# Mutating a minibinder against the ADP-ribose pyrophosphatase YjhB

The target is YjhB, a NUDIX-family ADP-ribose pyrophosphatase from *Piscibacillus halophilus*.

Target sequence: MHIRNSIKAIIIQNHHILLTKNNDGHEFYLCPGGGQDFAESFHETLKRECLEEAGAKVDAGELLFVREYIEDRDGKPGQHAVECYFHCHLLDSQLLEPTEPDKYQVDVEWVPFERLELIHMYPTKLKDYLLQYIKGEPSPVYLGNIN

Starting minibinder: MKLTEEEKAEIGRRLREAPVESLSEADRIENEVYADLEGRGVDDPGAYATVFDALADLYKRADAAESQ

Here is the predicted structure of the unmutated complex.
């Protein structure tokens, strides 16, 4: 079992955030992004994953958050990831068709910040930090093992 | 530009009273409100906080309307 680096994009435009909509029997939303390939930098991963999952051409900005995902499956180790969340700038307002949507991905959606409390997003606690960020309020960069 | 407390209250009241039957309708209203504030040069954090709270209520009502 290896610790996976997962690089996620926070893409904000016109008071909306770009999220993937997923359904594995229940609806949930994620920031676009995914696993870092061998020999990729974080920015290269962001550009590739955003294009593949959301059809989004991005330029990476600041690192906003780092969280750990340490899954415990009934007292046994599960998945283990380090997730890095970058503010990203959309280079072209027109999204392309995603070429490599995630397993449960059913759509790519611009979600207004005012709906964040109404949707189910993983990690759930990221909603609070996103709302702090858009309000210009301070938040820690390292969030710990949150969900 | 700063809005008075009375101006903030009026914007909030209008959003709370706005009829809404769908998320698409809520998106339209949200876009119009932000376009108005930005076009007037409003940079008052209190104004944006008031509008955010009222829009969150609008979206809650819109979501409920779509679930009917």
């Amino acid at each position: 079992m290896h610790i996976r680096n997962s690089i996620k994009a926070i893409i904000i435009q016109n008071h909306h955030i770009l999220l993937t909509k997923n359904n594995d029997g229940h609806e949930f939303y994620l920031c676009p992004g995914g696993g870092q390939d061998f020999a990729e930098s974080f920015h290269e991963t962001l550009k590739r994953e955003c294009l593949e999952e959301a059809g989004a051409k991005v330029d990476a900005g600041e690192l906003l958050f780092v969280r750990e995902y340490i899954e415990d499956r009934d007292g046994k180790p599960g998945q283990h990831a380090v997730e890095c969340y970058f503010h990203c700038h959309l280079l072209d307002s027109q999204l392309l068709e995603p070429t490599e949507p995630d397993k449960y991905q059913v759509d790519v959606e611009w979600v207004p910040f005012e709906r964040l409390e109404l949707i189910h997003m993983y990690p759930t606690k990221l909603k609070d930090y996103l709302l702090q960020y858009i309000k210009g309020e301070p938040s820690p960069v390292y969030l710990g093992n949150i969900n | 530009m700063k809005l008075t407390e009375e101006e903030k209250a009026e914007i909030g009241r209008r959003l709370r009273e706005a009829p809404v039957e769908s998320l698409s309708e809520a998106d339209r209203i949200e876009n119009e409100v932000y376009a108005d504030l930005e076009g007037r040069g409003v940079d008052d954090p209190g104004a944006y906080a008031t509008v955010f709270d009222a829009l969150a209520d609008l979206y809650k009502r819109a979501d409920a309307a779509e679930s009917q």

All structures and binding changes described here are computational predictions, not experimental observations.

## A56V + Y59F

This mutant registers a predicted affinity gain over the starting design. Both positions lie in the binder's third helix. Ala56 only grazes target Glu114, whereas the larger valine packs against it. Phe59 keeps the tyrosine's contacts with target Pro112, Glu114 and Arg115, so these do not need the hydroxyl.

Elsewhere, binder Asp27 gains a hydrogen bond to target His16, and binder Glu30 settles against Glu114. Closer packing may explain the gain, but neither mutation can be credited alone. Both are carried forward.

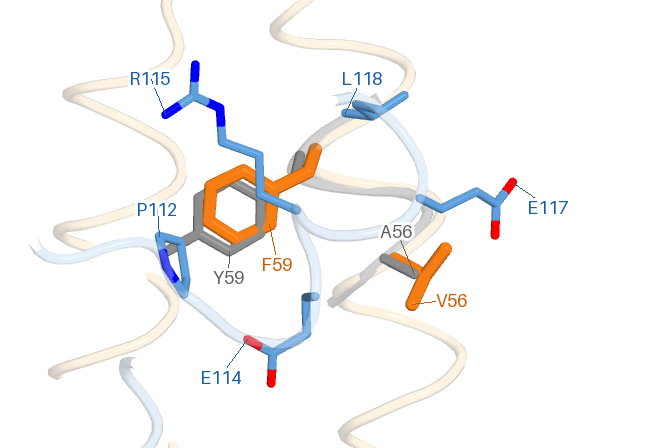
A56V + Y59F near target Pro112, Glu114 and Arg115, with old side chains in gray, new ones in orange and target residues in blue. Only one of the repeated predictions is pictured each time, with dashes for its possible hydrogen bonds; the description keeps to bonds found in a majority of the models.

## F52R

The F52R mutant is predicted to bind far worse than the best design so far. Phe52, in the binder's third helix, rests on target Phe113, Glu114 and Leu131. With arginine, no reliable bound structure emerges. A flexible, charged side chain probably suits this largely hydrophobic patch poorly, and Phe52 stays.

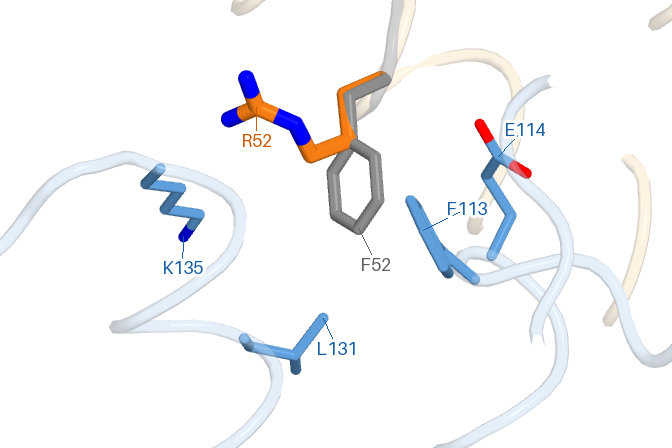
F52R, laid onto the earlier design's pose, near target Phe113, Glu114, Leu131 and Lys135.

## L23I

Predicted affinity is maintained with L23I. Leucine and isoleucine both pack against target Arg115 from the binder's second helix, so moving the side chain's branch point seems to matter little. Leu23 is retained.

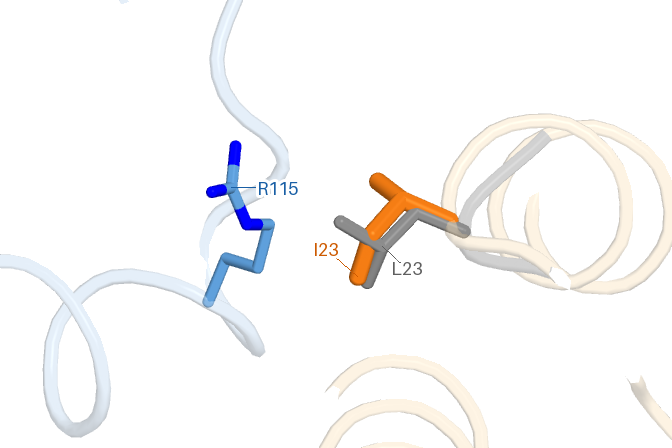
L23I beside target Arg115.

## Y34G

If Y34G is made, binding is likely to be much poorer. Tyr34, in the binder's second helix, packs against target His15 and Glu114 and hydrogen-bonds to the latter. Glycine offers neither interaction and tends to destabilize helices. The mutant cannot be placed on the target with confidence and is discarded.

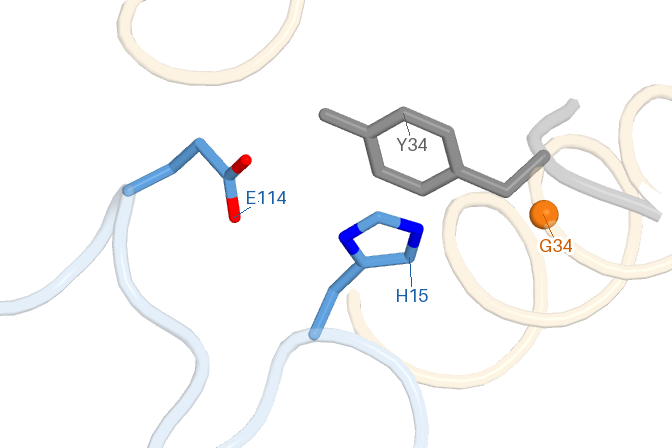
Y34G near target His15 and Glu114.

## L23N

L23N registers as roughly neutral for predicted affinity. The polar asparagine only brushes target Arg115, where leucine packs, while binder Asp63 gains a salt bridge to that arginine. The bridge may compensate, or the leucine contact may simply be worth little. Leu23 again stays.

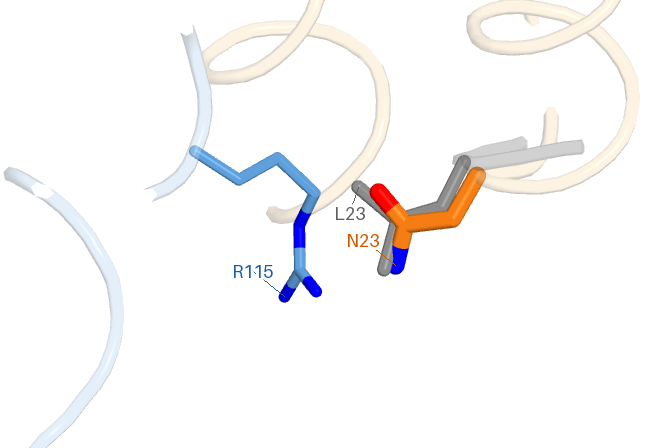
L23N beside target Arg115.

## A18M

The A18M mutant is modelled as a better binder than the best design so far. Position 18 lies in a binder loop, and neither alanine nor methionine touches the target consistently, so the contacts do not explain the gain. Met18 is carried forward.

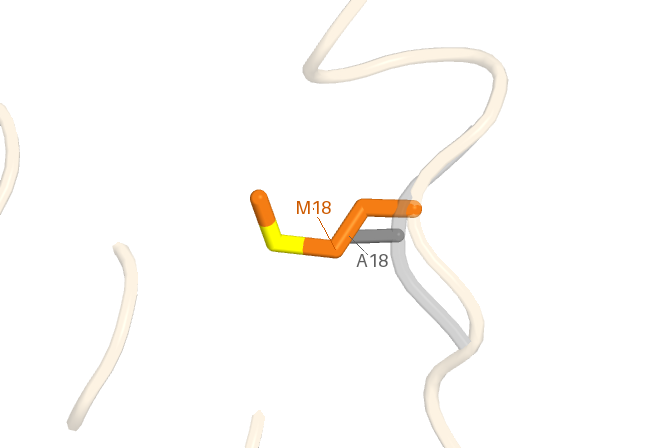
A18M, with no target residue close enough to be drawn.

## N31R

Predicted affinity increases with N31R. Asn31, in the binder's second helix, scarcely reaches target Asn14 and His16. Arginine packs against His16 and hydrogen-bonds to it. Its length and polar tip probably turn a marginal contact into a useful one, and it joins the design.

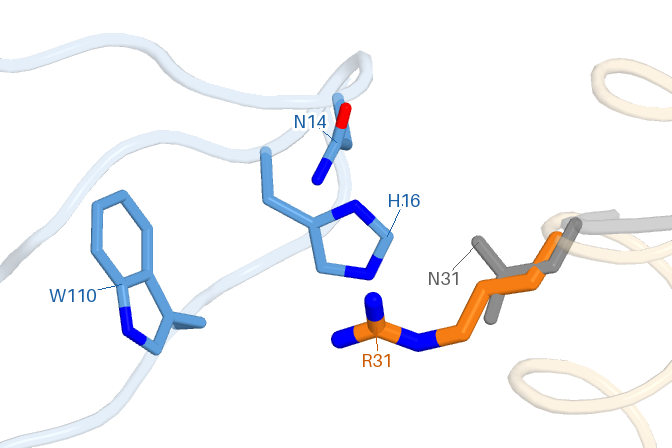
N31R near target Asn14, His16 and Trp110.

## Y34F

With Y34F, binding is expected to be much poorer. Phenylalanine still lies against target His15, but loses both the tyrosine's hydrogen bond to target Glu114 and its packing there. Binder Glu38 also loses its hydrogen bond to His15.

Only a hydroxyl has been removed, which suggests that this group holds the ring and its neighbours in place. Unlike position 59, this site appears to need tyrosine, and Tyr34 stays.

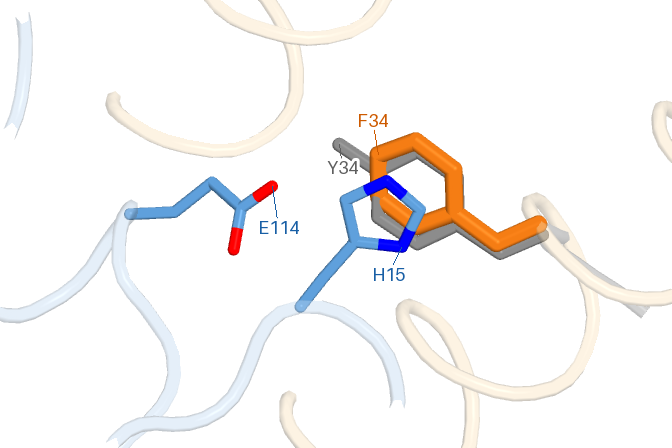
Y34F near target His15 and Glu114.

## R31I + D63E

This pair registers a large predicted affinity loss. Isoleucine cannot reproduce the hydrogen bond from binder Arg31 to target His16. The other mutation lengthens Asp63, a third-helix binder residue that only skims target Leu118. No dependable bound structure results. Losing the arginine is a plausible cause, but the two effects cannot be separated, and neither mutation is kept.

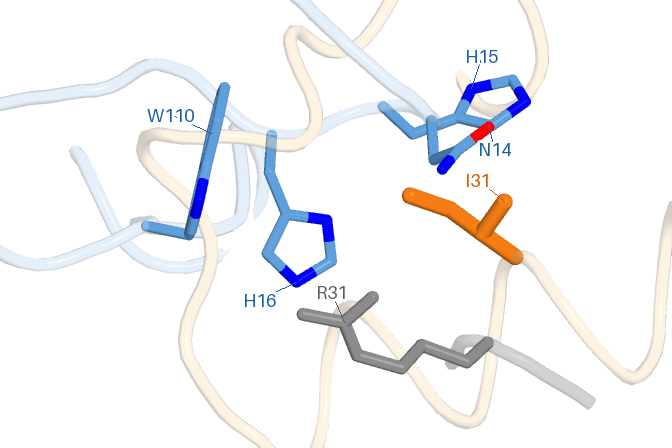
R31I, with the mutant laid onto the earlier design's pose, near target Asn14, His15, His16 and Trp110.

## F52L

The F52L mutant is predicted to bind far worse than the best design so far. Leucine keeps the phenylalanine's contacts with target Phe113 and Glu114 and adds Ile134 and Lys135. Binder Ala49 packs on Lys135, Asp53 forms a salt bridge to it, and Val56 meets target Glu117.

However, binder Asp27 and Arg31 both lose their hold on target His16. The smaller side chain may let the binder shift toward Lys135 at the expense of more valuable interactions. Phe52 remains.

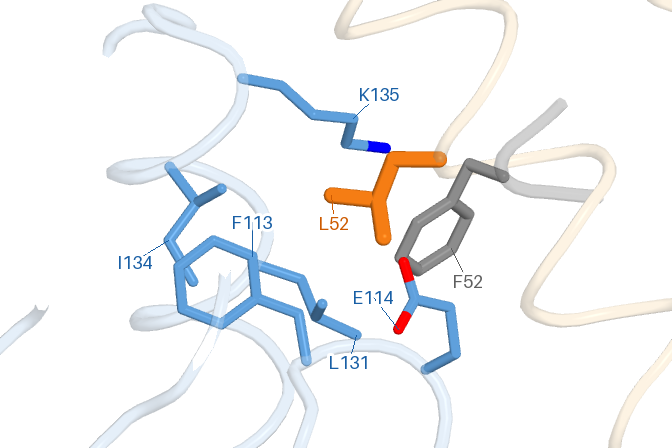
F52L near target Phe113, Glu114, Leu131, Ile134 and Lys135.

## E30P

Predicted affinity falls sharply with E30P. Glu30, in the binder's second helix, packs against target Glu114, bringing like charges together. Proline removes that clash and contacts target Pro112 instead. Binder Asp27 gains a salt bridge to target Arg115, and binder Asp63 packs on target Leu118.

Yet the hydrogen bonds from Asp27 and Arg31 to target His16 disappear. Proline lacks the backbone NH that a helix relies on, so it probably distorts the segment carrying both residues. The mutation is dropped.

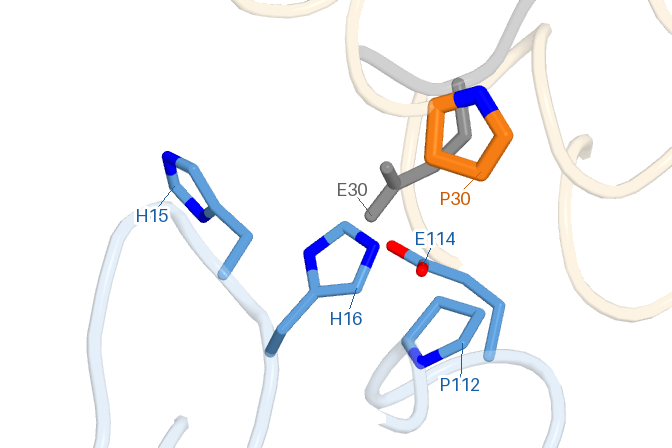
E30P near target His15, His16, Pro112 and Glu114.

## F52W

If F52W is made, binding is likely to be much poorer. Beyond target Phe113 and Glu114, tryptophan reaches Leu131, Ile134 and Lys135 and hydrogen-bonds to Glu117. Binder Leu23 packs on target Arg115 and binder Val56 on Glu117, but binder Lys60 loses its salt bridge to Glu117.

That loss, or strain from the bulkier ring, may outweigh the additions. With arginine and leucine also faring badly, phenylalanine seems to have the shape this patch suits, and it stays.

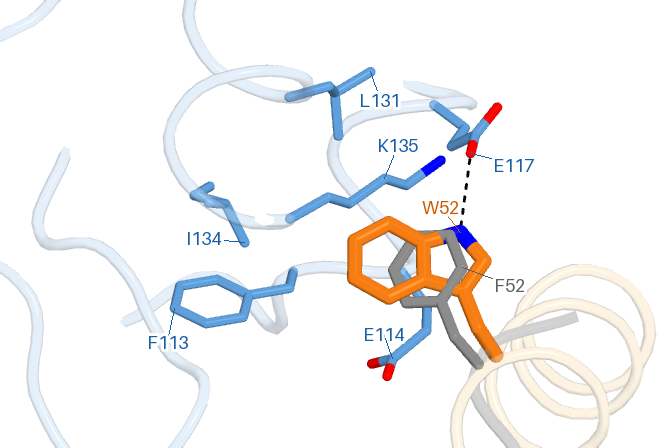
F52W near target Phe113, Glu114, Glu117, Leu131, Ile134 and Lys135.

## E30L

E30L registers a predicted affinity gain. Leucine keeps the packing against target Glu114, removes the like-charge pairing and adds contact with target Pro112. Binder Lys60 also gains packing against target Glu117.

Proline removes the same charge, but leucine is comfortable in a helix and preserves the hydrogen bonds to target His16, which probably accounts for their opposite outcomes. Leu30 is carried forward.

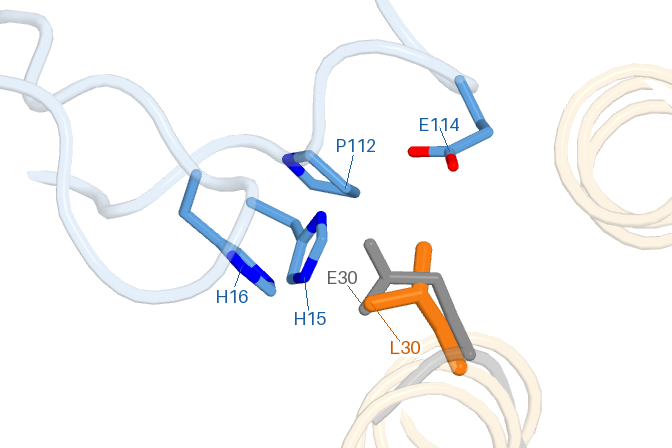
E30L near target His15, His16, Pro112 and Glu114.

## L23M + E38R

This mutant is modelled as a far worse binder than the best design so far. Binder Leu23 now only grazes target Arg115, and methionine adds just a faint touch of target Leu118. In the same binder helix, Glu38 hydrogen-bonds to target His15, whereas arginine reverses the charge, loses that bond and merely brushes target Asn14.

The earlier tolerance at position 23 makes E38R the likelier cause, though it is not tested alone. Neither mutation is kept.

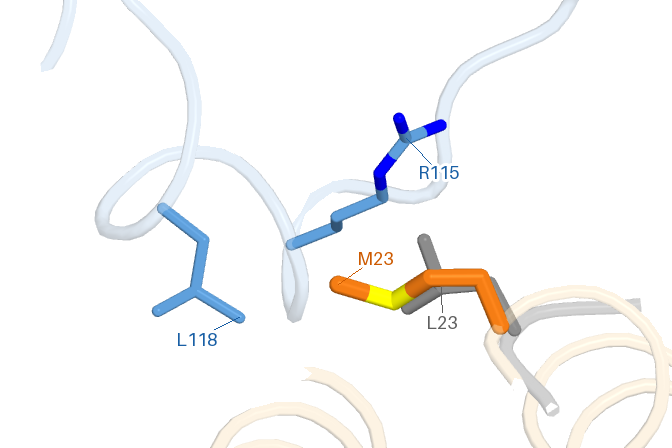
L23M near target Arg115 and Leu118.

## R31M + L55F

Predicted affinity decreases with R31M + L55F. Methionine packs against target Asn14 and His16 but lacks the arginine's hydrogen bond. In the binder's third helix, Phe55 contacts target Glu114 as leucine does. Binder Leu23 gains packing on target Arg115, while binder Leu30 and Lys60 lose theirs on target Pro112 and Glu117, respectively.

The missing hydrogen bond, the larger ring or both could be responsible. Arg31 and Leu55 stay.

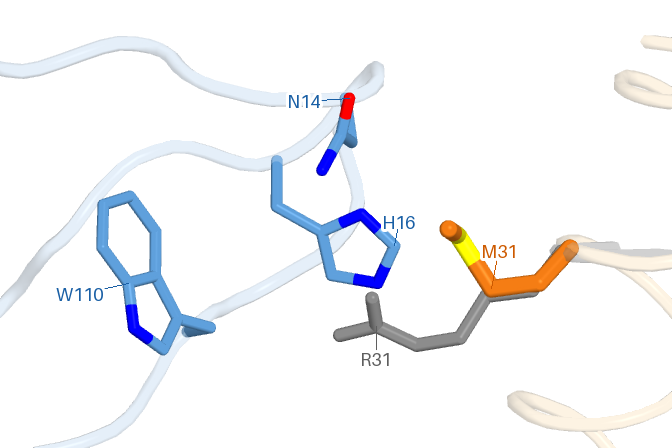
R31M near target Asn14, His16 and Trp110.

## V56D

With V56D, binding is expected to be poorer. Binder Val56 packs against target Glu114, whereas aspartate gives up that contact and places a negative charge near target Glu117. Binder Lys60 loses its packing on Glu117, although binder Asp63 gains contact with target Leu118. Repulsion on this acidic stretch is a likely explanation, and Val56 is retained.

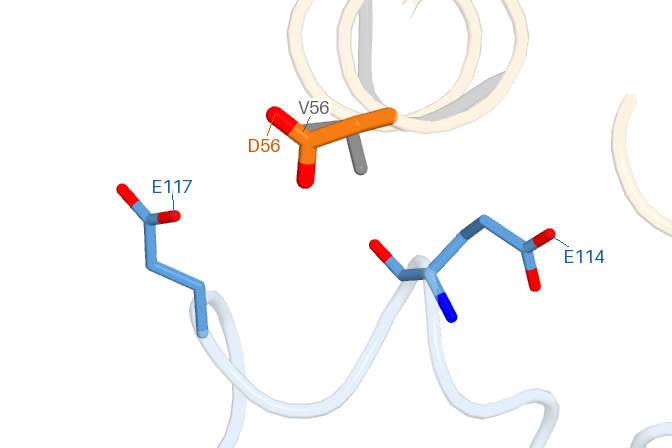
V56D near target Glu114 and Glu117.

## The resulting design

The best design overall carries A18M + E30L + N31R + A56V + Y59F. It is predicted to bind far better than the starting design, with a confidently modelled interface.

Final sequence: MKLTEEEKAEIGRRLREMPVESLSEADRILREVYADLEGRGVDDPGAYATVFDALVDLFKRADAAESQ

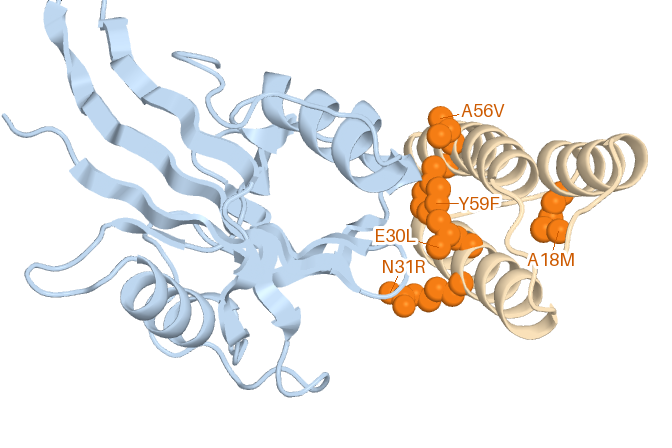
The final complex, with the target in pale blue, the binder in pale orange and side chains that differ from the start as orange spheres.

## What this target wants from a binder

The predictions favor surrounding target Glu114 with uncharged side chains from the binder's second and third helices. Leu30, Leu55, Val56 and Phe59 pack against it, with Leu30 and Phe59 also covering target Pro112. Two aromatic positions look especially demanding: Tyr34, whose hydroxyl bonds to Glu114, and Phe52, which fits against target Phe113 and Leu131 better than any replacement tried.

Around this core, the predictions favor polar partners: binder Asp27 and Arg31 for target His16, binder Glu38 for target His15, and binder Lys60 for target Glu117. Binder position 23 tolerates both hydrophobic and polar residues, and Met18 helps for reasons the contacts do not reveal.

They disfavor acidic residues at binder positions 30 and 56, proline at 30, and any loss of the hydroxyl at 34. Extra contacts offer no assurance of tighter predicted binding, particularly when they come at the cost of the hydrogen bonds to the target's histidines or the salt bridge to its Glu117.